The target is 3-hydroxyacyl-[acyl-carrier-protein] dehydratase from Actinophytocola.

Target sequence: MLLLDEVTGLVTGQRLTATRTAVAGEPWGPAPLVESWCQAAGVLALHGTDPAPGRVLLLGAVHGAELAGAVAPGDVVEHRVTLSRADPGSAVLTGESVVDGRVVLLVRRVVVAVREREAADG

Starting minibinder sequence: MKIDLPFNEELFDEETIDELFKDYPDGETDALLFIIEFDGNKIYFGLADVKYNKKTKELTIIPKYASVYQ

All structures described here, and every rise, fall or tie in ranking, are computational estimates rather than measurements.

The first candidate, Thr16→Leu/Leu33→Ser/Tyr69→Lys/Gln70→Arg, ranks far lower than the starting binder, which remains the working design. Originally, Thr16 hydrogen-bonds to target Arg115, Leu33 rests against target Ala61, and Tyr69 and Gln70 hold the target's N-terminus. The candidate cannot be placed reliably on the target, and no single substitution can be blamed.

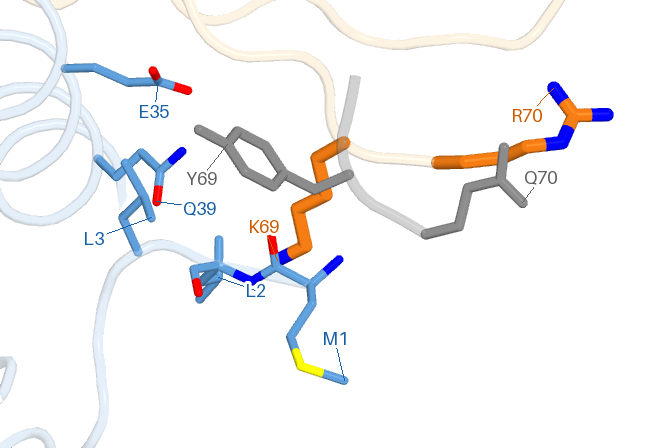
Tyr69→Lys/Gln70→Arg, overlaid on the earlier pose near target Met1, Leu3 and Glu35, with old side chains gray, new ones orange and target residues blue. Each close-up shows one of several predicted models, with close polar atoms joined by dashes; the text goes by what most predictions agree on, which may be fewer bonds.

Tyr24→Ile leaves the ranking about level and is not kept. Both side chains lie against target His63, suggesting that this binder loop position does not need an aromatic ring.

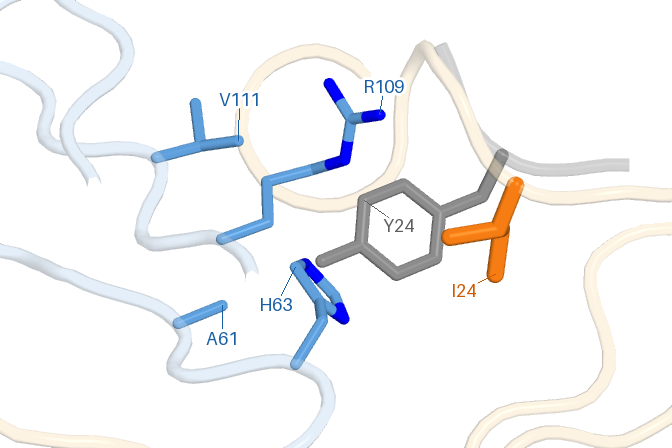
Tyr24→Ile beside target His63 and Arg109.

With Tyr24→Pro/Leu32→Phe/Phe45→Tyr/Ser67→Val, the binder ranks far lower. In the working design, Leu32 meets target Val62 through both packing and a backbone hydrogen bond, while Phe45 and Ser67 contact target Glu35. Valine cannot supply serine's side-chain hydrogen bond, and phenylalanine may crowd the paired strands, but the modelled complex is too uncertain to confirm either effect.

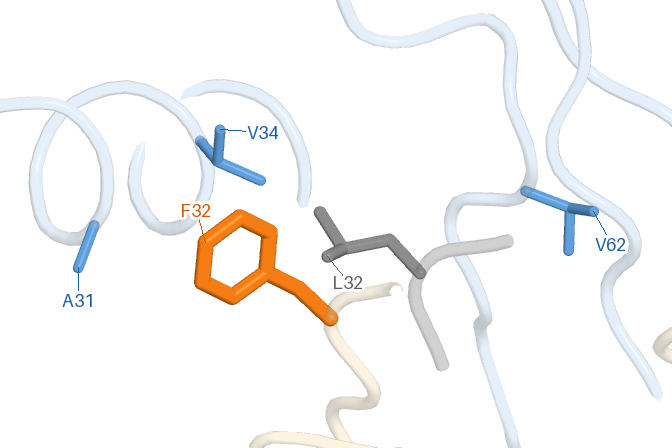
Leu32→Phe with target Ala31, Val34 and Val62.

Phe21→Arg/Ile35→Val/Phe45→Trp/Ser67→Glu also ranks far lower, with no dependable binding geometry. Phe21 and Ile35 originally cover target Ala61 and Leu59, respectively. A charge beside that nonpolar surface could be costly, as could a glutamate where Ser67 bonds to the target's acidic Glu35.

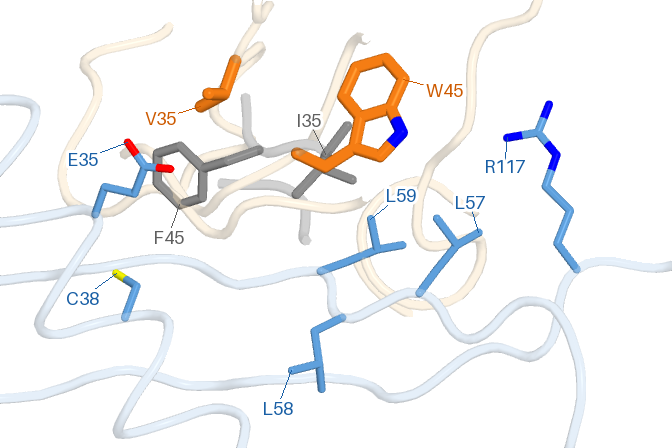
Ile35→Val/Phe45→Trp, overlaid on the earlier pose near target Glu35, Cys38 and Leu59.

The candidate Phe34→Gln/Asp39→Gly/Leu47→Lys/Tyr65→Gln ranks lower. Phe34, on the binder's first strand, nestles among target Cys38, Gly60, Val62, Val110 and Val112, whereas glutamine keeps only the backbone hydrogen bond to Gly60. Gly39 gives up a salt bridge to target Arg55, and Lys47 and Gln65 lose nearly all contact with the target helix around Ala31. Reduced nonpolar packing probably contributes, though the effects cannot be separated.

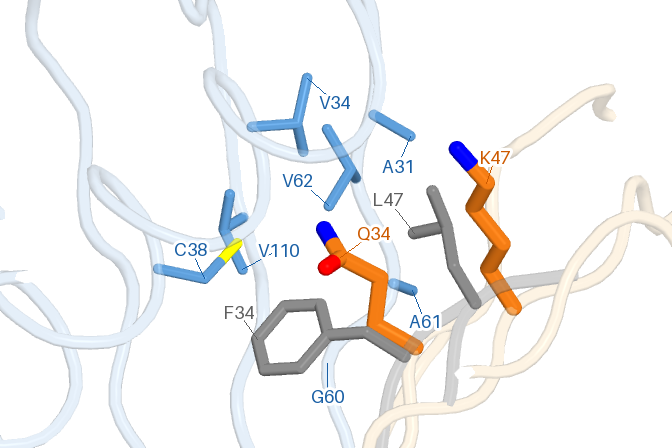
Phe34→Gln/Leu47→Lys with target Ala31, Val34, Cys38, Val62 and Val110.

Phe34→Lys alone ranks far lower. No trustworthy complex emerges, probably because the largely hydrophobic pocket that held the ring offers little compensation for burying a charge.

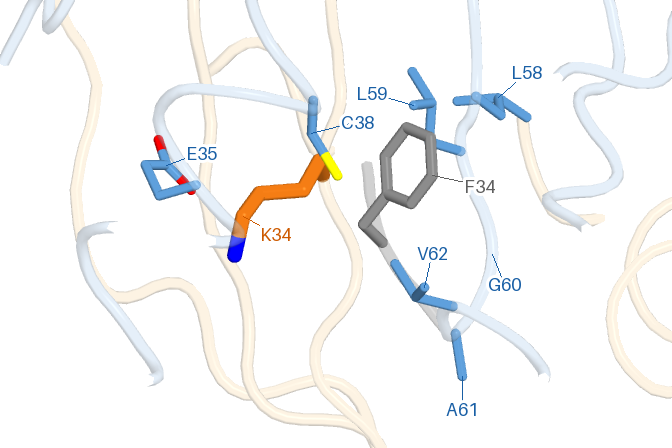
Phe34→Lys among target Cys38, Leu58, Gly60 and Val62.

Phe12→Tyr/Leu20→Gln/Lys22→Arg/Gln70→Lys ranks far below the working design. Leu20, on the binder's helix, normally covers target Leu59, Gly60, Val111 and Val112, and Phe12 also leans on that Leu59. More polar groups may suit this patch poorly, although the candidate's placement is unresolved and Lys22, which pairs with target Asp87, changes too.

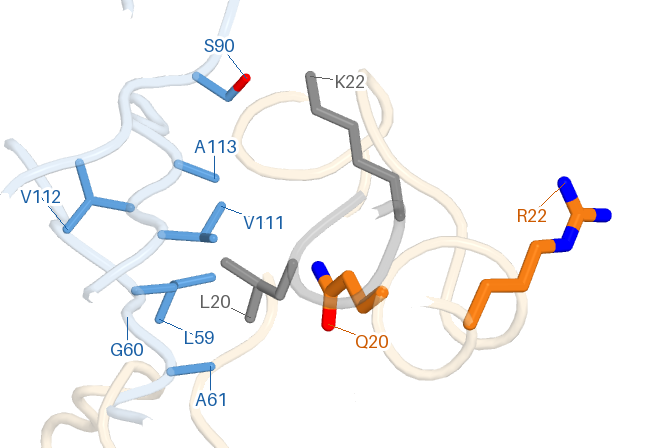
Leu20→Gln/Lys22→Arg, overlaid on the earlier pose near target Leu59, Ser90 and Val111.

The single substitution Phe21→Ile sends the ranking far lower. Phenylalanine lies against target Ala61, while the isoleucine candidate has no reliably modelled interface. Hydrophobicity alone appears insufficient here; the ring's reach may matter, or a β-branched residue may fit the helix poorly.

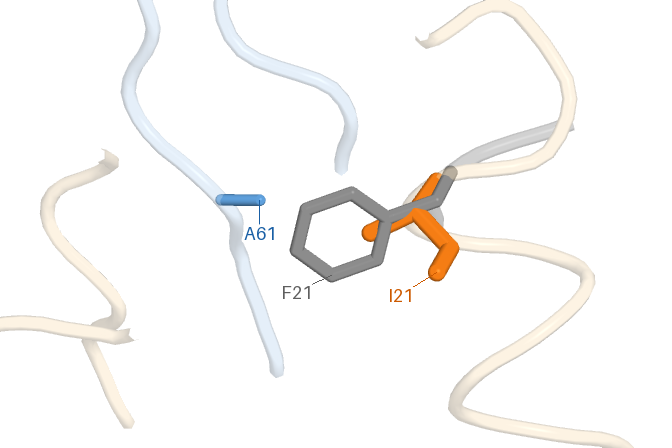
Phe21→Ile next to target Ala61.

Leu33→Gln likewise ranks far lower. Leu33 also contacts target Ala61, and with an amide in its place the binder's position becomes uncertain. This stretch of the first strand appears to need a nonpolar side chain.

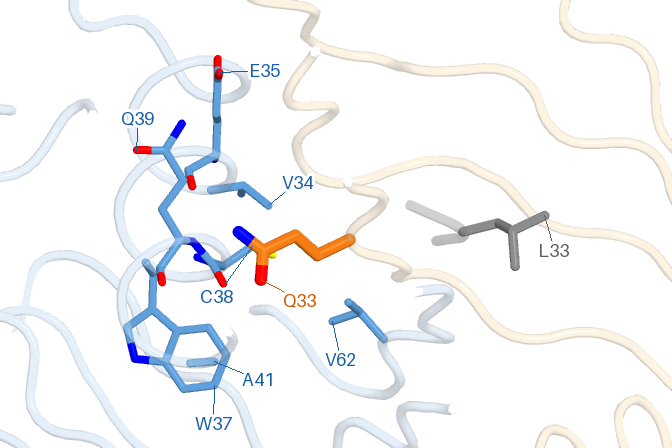
Leu33→Gln, overlaid on the earlier pose with target Val34, Glu35, Cys38 and Val62.

Thr16→Val/Asp23→Lys/Ile36→Leu/Pro63→Arg ranks higher and becomes the working design. Val16 trades a hydrogen bond with target Arg115 for packing against target Leu59. Leu36 keeps its backbone bond and packing with target Leu58 while shifting from target Cys38 to Gln39. Lys23 lies along target Arg109 without the former salt bridge, and binder position 63 has no consistent target contact before or after.

Elsewhere, binder Leu11 gains contact with target Leu57, while salt bridges to target Asp87 and from binder Glu37 to target Arg55 disappear, as does binder Tyr65's hydrogen bond to target Glu35. Better nonpolar coverage may outweigh these polar losses, but no substitution can be credited individually.

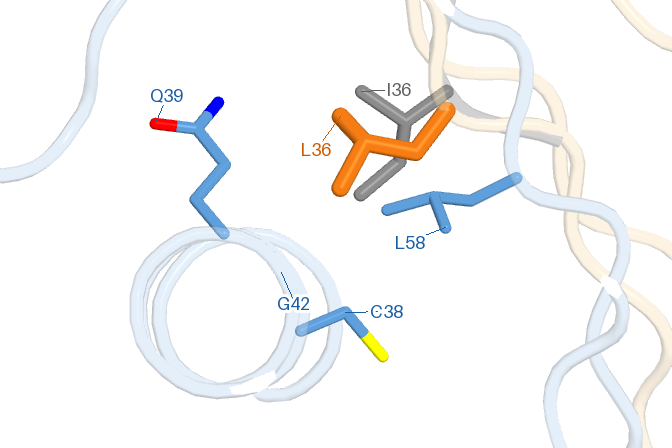
Ile36→Leu with target Cys38, Gln39, Gly42 and Leu58.

Against this new working design, Val16→Ile/Leu20→His/Glu37→Tyr/Phe38→Ser ranks far lower and yields no credible docked arrangement. It removes the charge with which Glu37 pairs with target Arg117, and the Phe38 ring that covers target Gly42 and Leu46. It also makes binder position 20 more polar, as glutamine did, and any of these changes could contribute.

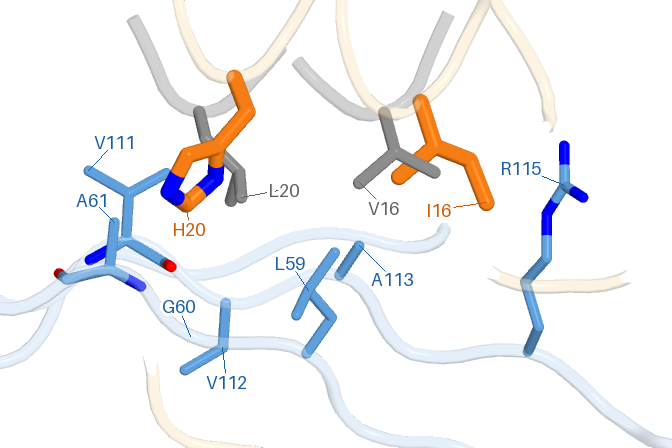
Leu20→His/Val16→Ile near target Leu59, Val111, Val112 and Arg115.

With Leu33→Lys, the ranking is far lower. Leucine's contact with target Ala61 again gives way to an ill-defined complex. Together with the glutamine result, this suggests that the position tolerates polar side chains poorly, whether charged or neutral.

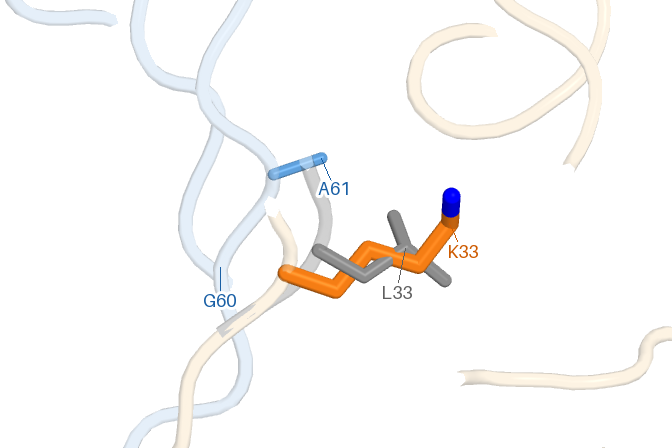
Leu33→Lys beside target Gly60 and Ala61.

Tyr24→Lys ranks higher and is carried forward. Lysine lies against target His63, as tyrosine and isoleucine did, so that contact alone does not explain the gain. Binder Glu37 recovers its salt bridge to target Arg55, which may contribute indirectly.

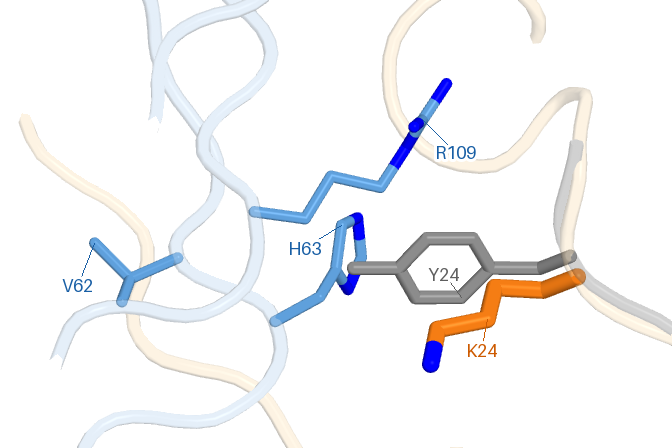
Tyr24→Lys with target Val62, His63 and Arg109.

The combination Phe34→Ile/Leu36→Asn/Ser67→Asn/Val68→Ala ranks far lower. Ile34 still reaches target Cys38 and Gly60 but no longer Val62, Val110 or Val112, and Asn36 loses the packing against target Gln39 and Leu58. Binder positions 67 and 68 make at most glancing contact in either design. The backbone hydrogen bonds at binder positions 34 and 36 survive, suggesting that strand pairing is insufficient without side chains that fill the adjoining space.

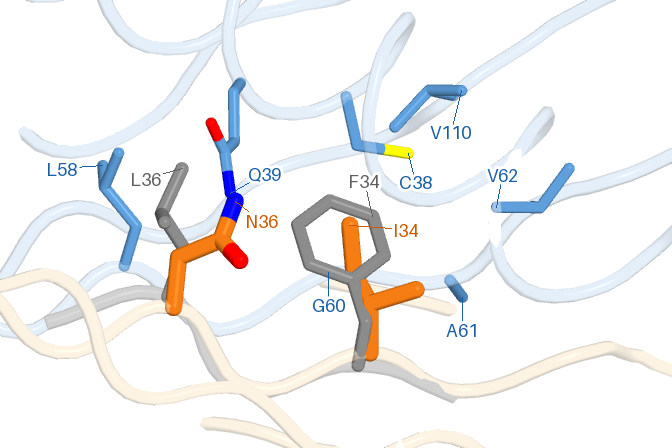
Phe34→Ile/Leu36→Asn among target Cys38, Gln39, Leu58, Val62 and Val110.

Leu47→Asn by itself ranks far lower. Leucine reaches from the binder's second strand to target Ala31, whereas asparagine makes no lasting contact. Binder Tyr65 also leaves that Ala31 and Ile43 stops packing against target Leu2, although Tyr69 gains contacts with target Leu2 and Glu35. A nonpolar residue here may help seat the sheet against the target helix.

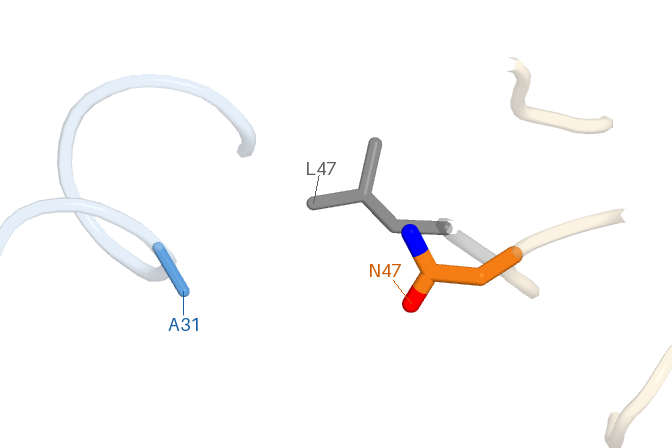
Leu47→Asn next to target Ala31.

Asp49→Glu ranks about the same as the working design and is not adopted. Neither acid engages the target consistently. Binder Glu37 loses its salt bridge to target Arg117 at no evident cost, suggesting that this pairing is dispensable.

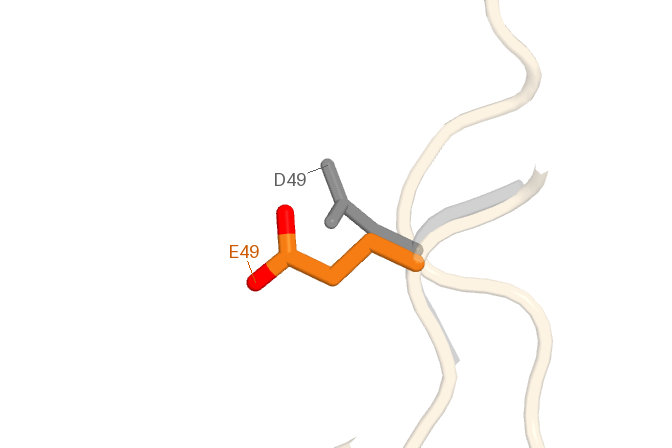
Asp49→Glu, with no target residue near enough to draw.

For Lys24→Leu/Leu36→Phe/Phe38→Leu/Ile43→Leu, the ranking is lower. Leu24 retains contact with target His63, and Phe36 stays on target Leu58 while moving from target Gln39 to Gly42. Leu38 forms a backbone bond to target Val56 but loses the ring's contact with target Leu46. Leu43 only grazes the target's N-terminus, where isoleucine had a backbone bond to Met1 and packing against Leu2. These losses, or the removal of Lys24, could account for the decline.

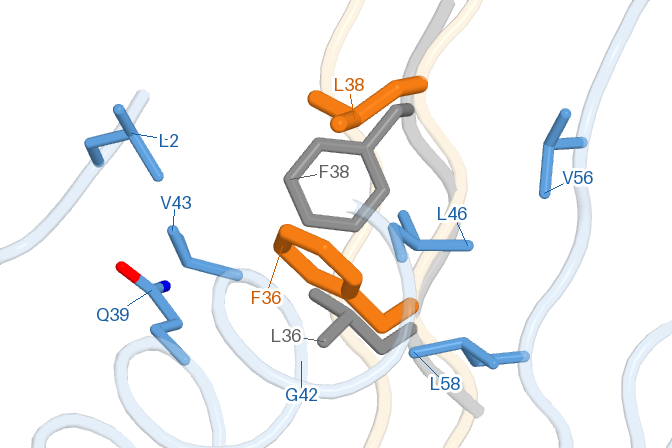
Leu36→Phe/Phe38→Leu with target Gly42, Leu46, Val56 and Leu58.

Asp4→Thr ranks far lower, and the binder can no longer be positioned with confidence. Asp4 sits in a binder loop with no persistent target contact, so the interface does not explain this result.

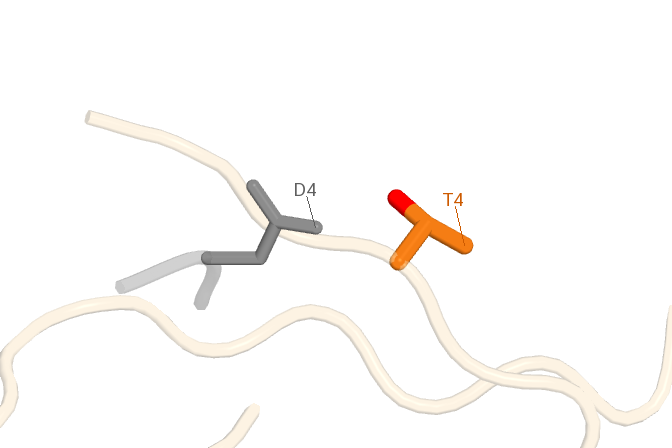
Asp4→Thr, overlaid on the earlier pose, with no target residue near enough to draw.

The best design overall carries Thr16→Val/Asp23→Lys/Tyr24→Lys/Ile36→Leu/Pro63→Arg. It ranks far higher than the start, and its interface is predicted with confidence.

Final sequence: MKIDLPFNEELFDEEVIDELFKKKPDGETDALLFILEFDGNKIYFGLADVKYNKKTKELTIIRKYASVYQ

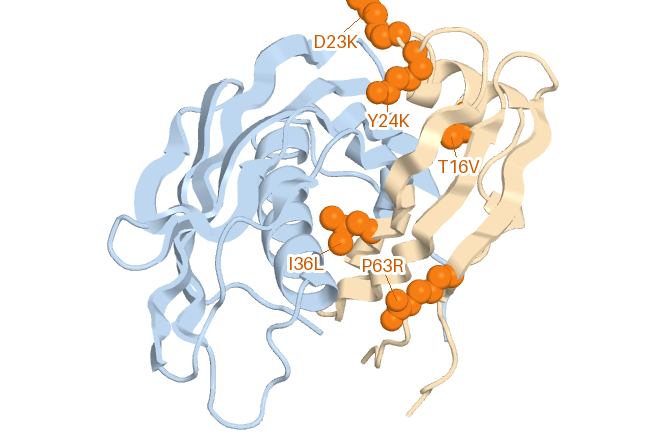
The final complex, with the target pale blue, the binder pale orange and side chains that differ from the start as orange spheres.

The predictions favor a binder whose first strand pairs through the backbones of positions 32, 34 and 36 with target Val62, Gly60 and Leu58, surrounded by nonpolar side chains. Single substitutions give the clearest support to binder Phe34 in the pocket by target Cys38 and Val110, Leu33 over target Ala61, Leu47 against target Ala31, and Phe21 on the binder helix. Evidence from combined substitutions is less direct, but is consistent with aliphatic Val16 and Leu20 over target Leu59, Leu36 against target Leu58, Phe38 against target Leu46, and Ile43 at the target's N-terminus.

Charged residues fit at the margins, where binder Lys24 is preferred to tyrosine beside target His63, and Glu37 and Asp39 face target Arg55, although some salt bridges can be lost without a fall in rank. The predictions argue against polar or charged replacements at binder positions 33, 34 and 47, against isoleucine in place of Phe21, and against assuming that a residue outside the interface, such as binder Asp4, is free to change.